Side chains at the interface of a Ku minibinder

The target is the Ku domain of the non-homologous end joining protein Ku from Actinosynnema mirum.

Target sequence: TVGLVSFPVRLTPVRQERGVRLHQVHRVDGGRVRHRRVCELCGEELEAADLARGHDSGAGVVLVEDEELAGLRALPSRAVEVVQFSPAGQVDPVLLGRAYYLEPEEPGTGSYSVLREVLERGGLVGIARVPLRGREVVAVVRPRGGVLVLQVLVWAEEVREPDFVV

Starting binder: SKEAYKELVENHLTMLRVIRELYAEETDEDFGRTSRNMVRQISAFVKRVLRENAEAFTDKQIKDALDEAKDILDYVENQ

The two are predicted to dock like this:
Amino acid sequence: TVGLVSFPVRLTPVRQERGVRLHQVHRVDGGRVRHRRVCELCGEELEAADLARGHDSGAGVVLVEDEELAGLRALPSRAVEVVQFSPAGQVDPVLLGRAYYLEPEEPGTGSYSVLREVLERGGLVGIARVPLRGREVVAVVRPRGGVLVLQVLVWAEEVREPDFVV
Amino acid sequence: SKEAYKELVENHLTMLRVIRELYAEETDEDFGRTSRNMVRQISAFVKRVLRENAEAFTDKQIKDALDEAKDILDYVENQ
Repeated sequence: TVGLVSFPVRLTPVRQERGVRLHQVHRVDGGRVRHRRVCELCGEELEAADLARGHDSGAGVVLVEDEELAGLRALPSRAVEVVQFSPAGQVDPVLLGRAYYLEPEEPGTGSYSVLREVLERGGLVGIARVPLRGREVVAVVRPRGGVLVLQVLVWAEEVREPDFVV
Repeated sequence: SKEAYKELVENHLTMLRVIRELYAEETDEDFGRTSRNMVRQISAFVKRVLRENAEAFTDKQIKDALDEAKDILDYVENQ
């Protein structure tokens, strides 16, 4: 590798998922549609407290608790490898994709701290490689609010052109 | 483009200058060690860009960039 600095971090998505929720209602009176949950083995109608998530292990179903799922939704520790630096103003915002807060992990807390201060004082961002979802992506690392933020770069080919005229 | 290589070198010299300033201000041993390592890596990067793309630079530009990178590297190494 030709990395200029590398350090382990945990990634936490910056943006929470939010959207307008629409649900099925009965047309006549607006009543919400309810579904009954029935166990295929015992036939009992189940309440929310009776439910768990299961994984079919081939030898049987293994239950996965909500606490374990919450931990699995957090991205695992991974190395961020900074390969070059660029002025902060040269990155076209349209190319910026999903953003993550970087939380430093040992033994990389020193590298994280030095990098954050150097980027702040120099007015620069880092161009980095990081493994995400089974592949290596290119991202921008910038200081914000006392921490480092990583934002994935999308390829220019992935940017939709406007299909309308004003 | 040739202008892109000139900018790339200047960006990394800027980083070296900033790291030198921070190194001079800080007395923490871990910070110092990390800073020295970064200066080594960035200096090597600058040298490689200049060597591999020499046609994009004048001889003076190459000499000045290498001299500055060396001066900063010597500063952090000779403590």

All structures and effects here are computed, not measured, and rest on a prediction model and its scoring of the interface.

Trial 1 applies N11M, H12Y, L22I and M38W to the starting binder, our first reference. The old residues touch, respectively, the target's P87; Q84 and F85; E117, V118 and R121; and V5 and V114. The variant ranks far lower. W38 reaches more of the target, but Y12 has no stable partner, and the hydrogen bond from H12 to the target's F85 backbone disappears, plausibly contributing to the drop.

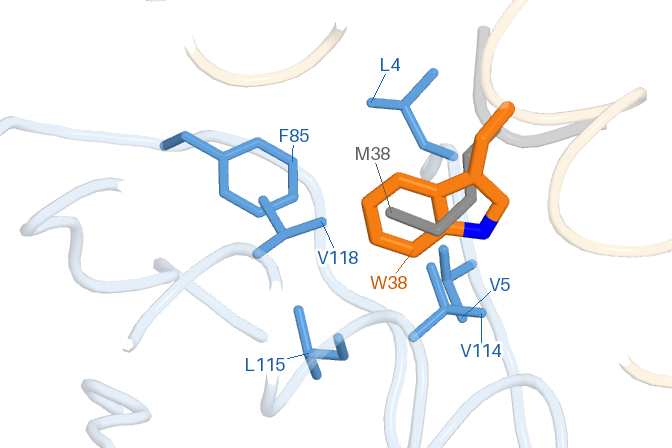
M38W among target L4, V5, F85, V114, L115 and V118, with the old side chain gray, the new one orange and target residues blue. Dashes in these pictures mark polar contacts in a single prediction; a bond that most other predictions lack is treated as absent in the text.

Trial 2 makes M15I, where methionine rests against the target's F85, V118 and L124. The rank is essentially unchanged, and the reference stays. Isoleucine keeps the same partners, suggesting that this hydrophobic patch accepts either nonpolar shape.

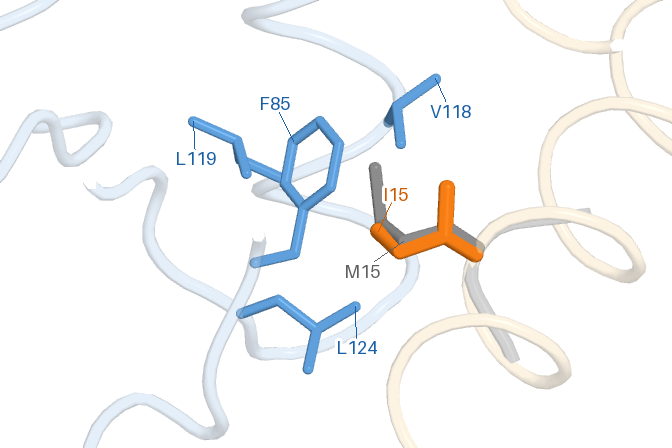
M15I beside target F85, V118, L119 and L124.

Trial 3 combines M15R, at that patch, with E21S, M38L and Q41E. On the target, position 21 grazes R121, 38 meets V5 and V114, and 41 meets L4. The set is computed to be highly unfavorable. The binder cannot be placed reliably; one possible cause is the cost of burying a charged arginine among hydrophobic residues.

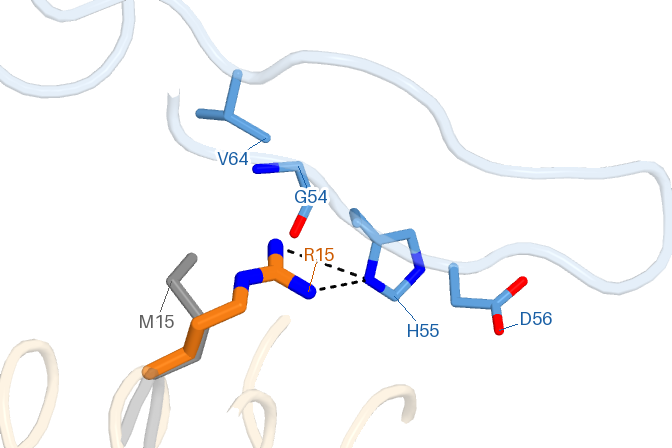
M15R, with the old binder laid onto the new pose, near target G54, H55, D56 and V64.

Trial 4 brings N11F, H12M, T34N and R48E. The first two sites contact the target's Q84, F85 and P87, the third its S111 and V114, and the fourth skims its V2. The result is far inferior by the score, and its placement is uncertain. Methionine cannot reproduce histidine's hydrogen bond, which may be part of the reason.

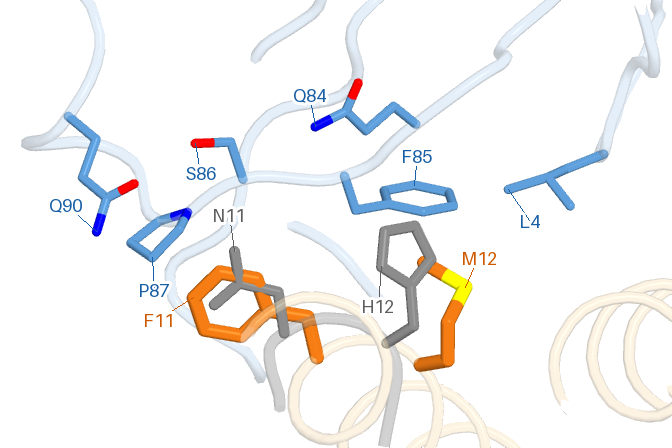
N11F and H12M with target Q84, F85, S86 and P87.

Trial 5 pairs S35V with Q41N. The serine brushes the target's V114, and the glutamine lies against its L4. The modelled interaction gets stronger, and this becomes the reference. V35 remains a marginal contact, while N41 adds a hydrogen bond to the target's L4 backbone. The shorter amide probably fits this strand better, although neither edit is tested alone.

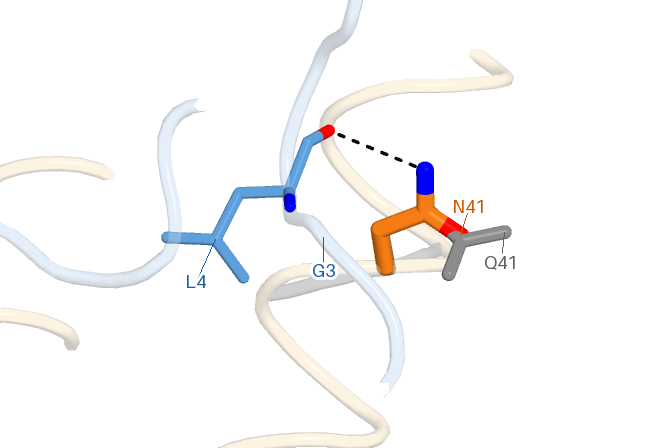
Q41N next to target G3 and L4.

Trial 6 makes T34I, V35W, M38L and N41L along the binder's second helix, which faces the target's S111, V114, V5 and L4. This design is predicted to bind much more weakly. L41 cannot make the backbone hydrogen bond, and although W35 reaches the target's V114 and V118, binder residues 31 and 38 lose V114. Both the missing bond and crowding by tryptophan could matter.

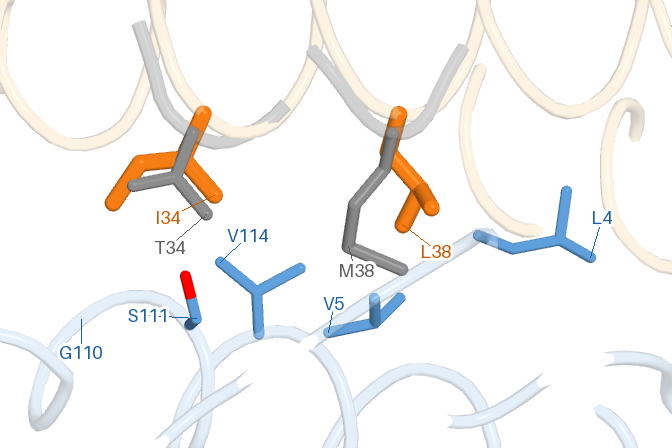
T34I and M38L with target L4, V5, G110, S111 and V114.

Trial 7 tries H12I and N41H, replacing the residues that hydrogen bond to the target's backbone at F85 and L4. It ranks far below the reference. No trustworthy arrangement emerges, perhaps because these directional bonds help hold both binder helices in register.

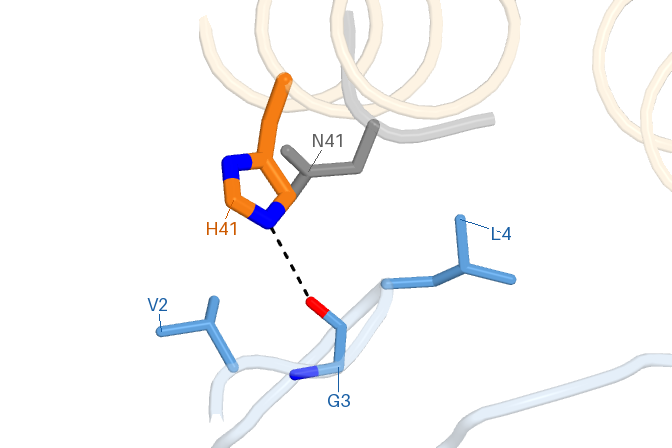
N41H near target V2, G3 and L4.

Trial 8 is E7T alone, at a glutamate that hydrogen bonds to the target's Q90. The edit is computed to be unfavorable. Threonine finds no lasting partner, probably because it is too short to span the gap. Farther away, the binder's L22 also loses the target's V118 and R121.

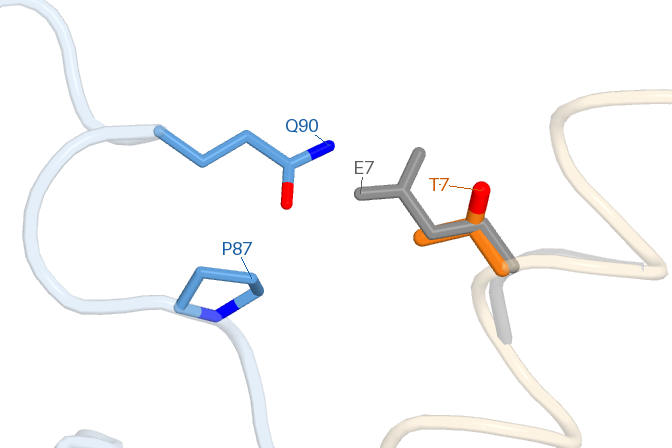
E7T with target P87 and Q90.

Trial 9 joins E26L, in a binder loop without consistent target contact, to N41K, at the asparagine bonded to the target's L4. The modelled interaction gets weaker. L26 stays off the interface, while K41 still touches the target's L4 but lacks the hydrogen bond, a likely contributor. The bond to the target's Q90 also goes.

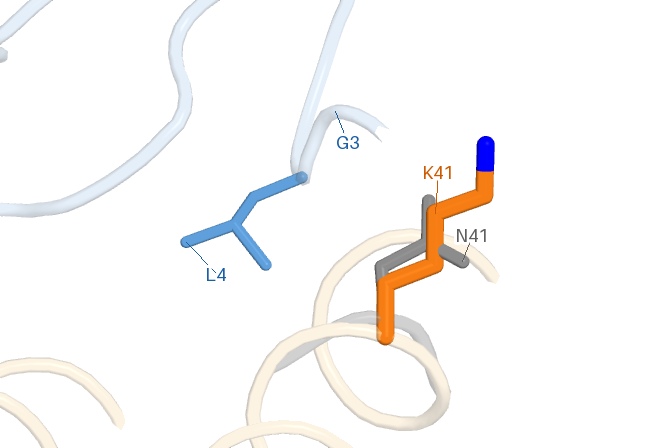
N41K beside target G3 and L4.

Trial 10 makes L8I, where leucine only grazes the target's Q84 and F85. It ranks slightly higher and becomes the reference. Isoleucine merely brushes the target's Q84, so the contacts do not explain this small gain.

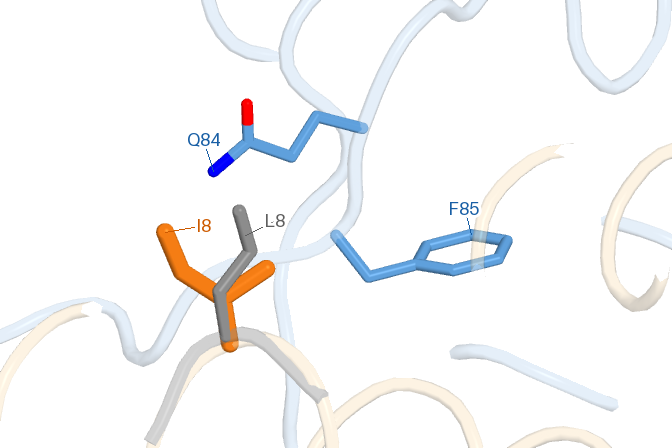
L8I near target Q84 and F85.

Trial 11 reverses that edit with I8L and adds N11A, M15A and I19L. On the target, position 8 skims Q84, 11 touches P87 and L124, 15 touches F85, V118, L119 and L124, and 19 touches V118. The design is predicted to bind more tightly and takes over as the reference. A11 makes only glancing contacts, A15 keeps just the target's F85, and L19 keeps its V118. Meanwhile, the binder's T14 meets target G122, its V35 settles against target V114, and its E21 forms a salt bridge with target R121. Smaller side chains may let the helices sit closer, but no single edit can be credited.

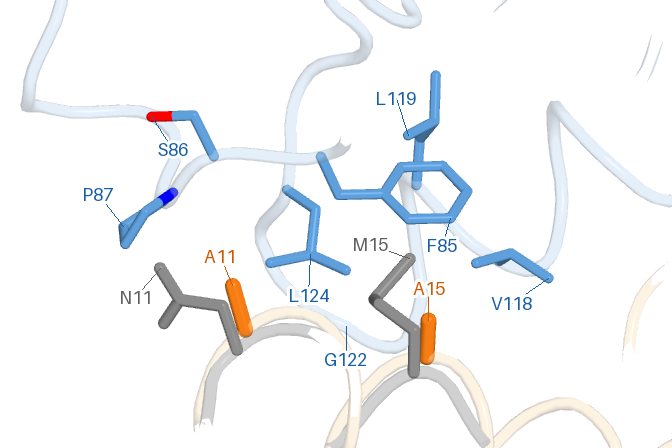
M15A and N11A with target F85, P87, V118, G122 and L124.

Trial 12 combines A11S, H12Q, M38I and N41Y. The first two sites lie by the target's F85, the third on its V5 and V114, and the fourth on its L4. The variant is far inferior by the score. Yet Q12 keeps the backbone bond, and Y41 bonds to the target's backbone from V2 to L4. The loss of the binder's E21 salt bridge and of some packing by its T34 and I42 may contribute, but the contacts do not readily explain so large a drop.

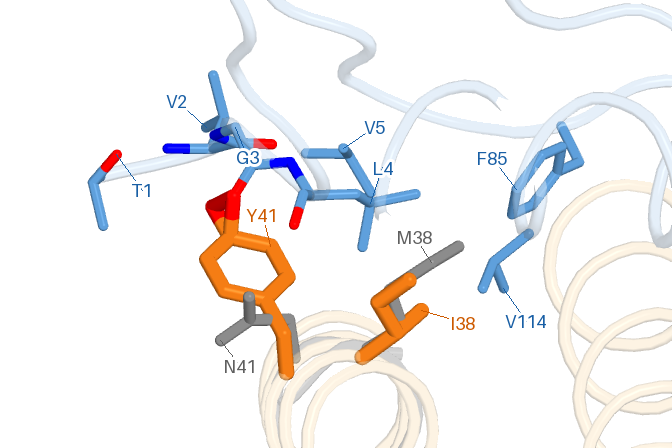
N41Y and M38I with target T1 through V5, F85 and V114.

Trial 13 makes A15M, V18I, T34Y and R48S. The old residues touch, in order, the target's F85; V118 and R121; S111 and V114; and, faintly, T1. The design ranks lower. M15 regains hydrophobic contacts, but Y34 loses the target's V114, and the binder's E7, T14 and E21 lose their interactions. Added bulk may be undoing the closer fit.

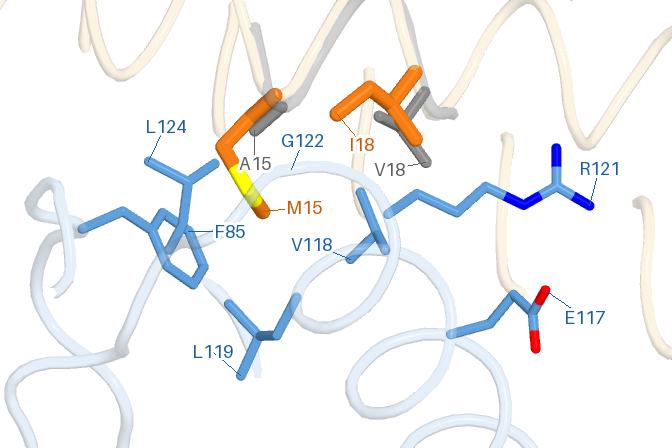
A15M and V18I among target F85, V118, R121 and L124.

Trial 14 pairs H12V, at the hydrogen bond to the target's F85, with V18D, where valine leans on the target's V118 and R121. The pair is computed to be very unfavorable, leaving the binder's position unresolved. Valine's side chain cannot hydrogen bond, and aspartate puts a charge beside a nonpolar surface; either could be responsible.

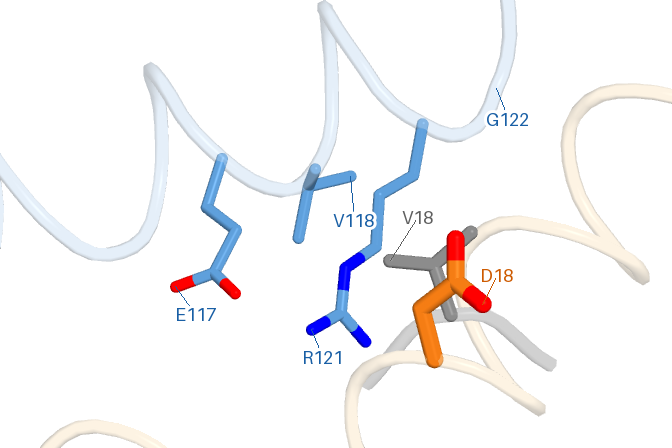
V18D with target E117, V118, R121 and G122.

Trial 15 tests M38F, where methionine spans the target's V5 and V114. It ranks about level with the reference, which is retained. The ring adds contacts with the target's S111 and L115, possibly offset by the loss of the binder's E7 hydrogen bond and E21 salt bridge.

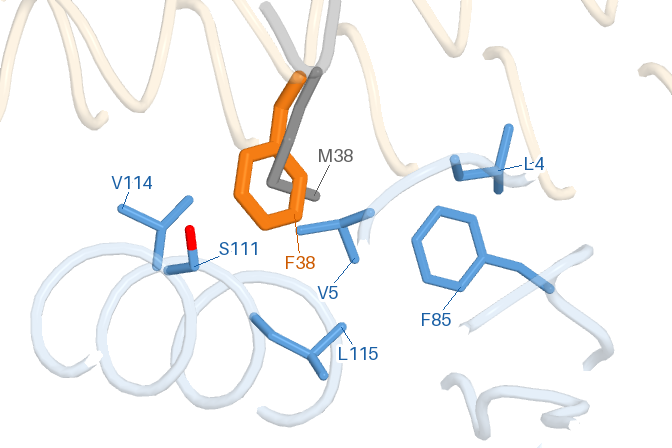
M38F among target V5, S111, V114 and L115.

The best design overall comes from trial 11 and ranks far above the start. It carries N11A, M15A, I19L, S35V and Q41N.

Final binder: SKEAYKELVEAHLTALRVLRELYAEETDEDFGRTVRNMVRNISAFVKRVLRENAEAFTDKQIKDALDEAKDILDYVENQ

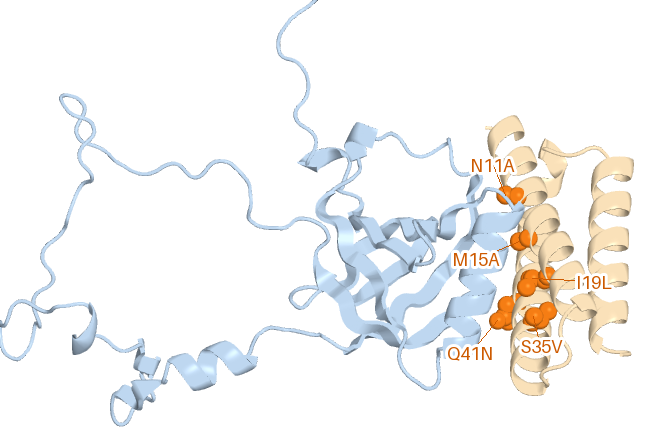
The final complex, with the target pale blue, the binder pale orange and side chains that differ from the start as orange spheres.

For this target, the predictions favor a hydrophobic core framed by specific polar contacts. The binder's H12 and N41 hydrogen bond to the target's strand backbones at F85 and L4, and every variant replacing either ranks lower, though always with other edits present. Glutamates suit binder position 7, reaching target Q90, and positions 21 and 25, pairing with target R121.

Nonpolar binder residues 18, 19, 31, 35 and 38 cover the target's helix at V114 and V118, while 42 and 45 cover its L4. Position 38 tolerates methionine or phenylalanine, and alanines at 11 and 15 are favored in combination with L19. The predictions argue against shortening E7 and, with less certainty because the edits come in groups, against charges at 15 or 18 and large aromatics at 34 or 35. Extra contacts from a bigger side chain do not by themselves mean tighter predicted binding.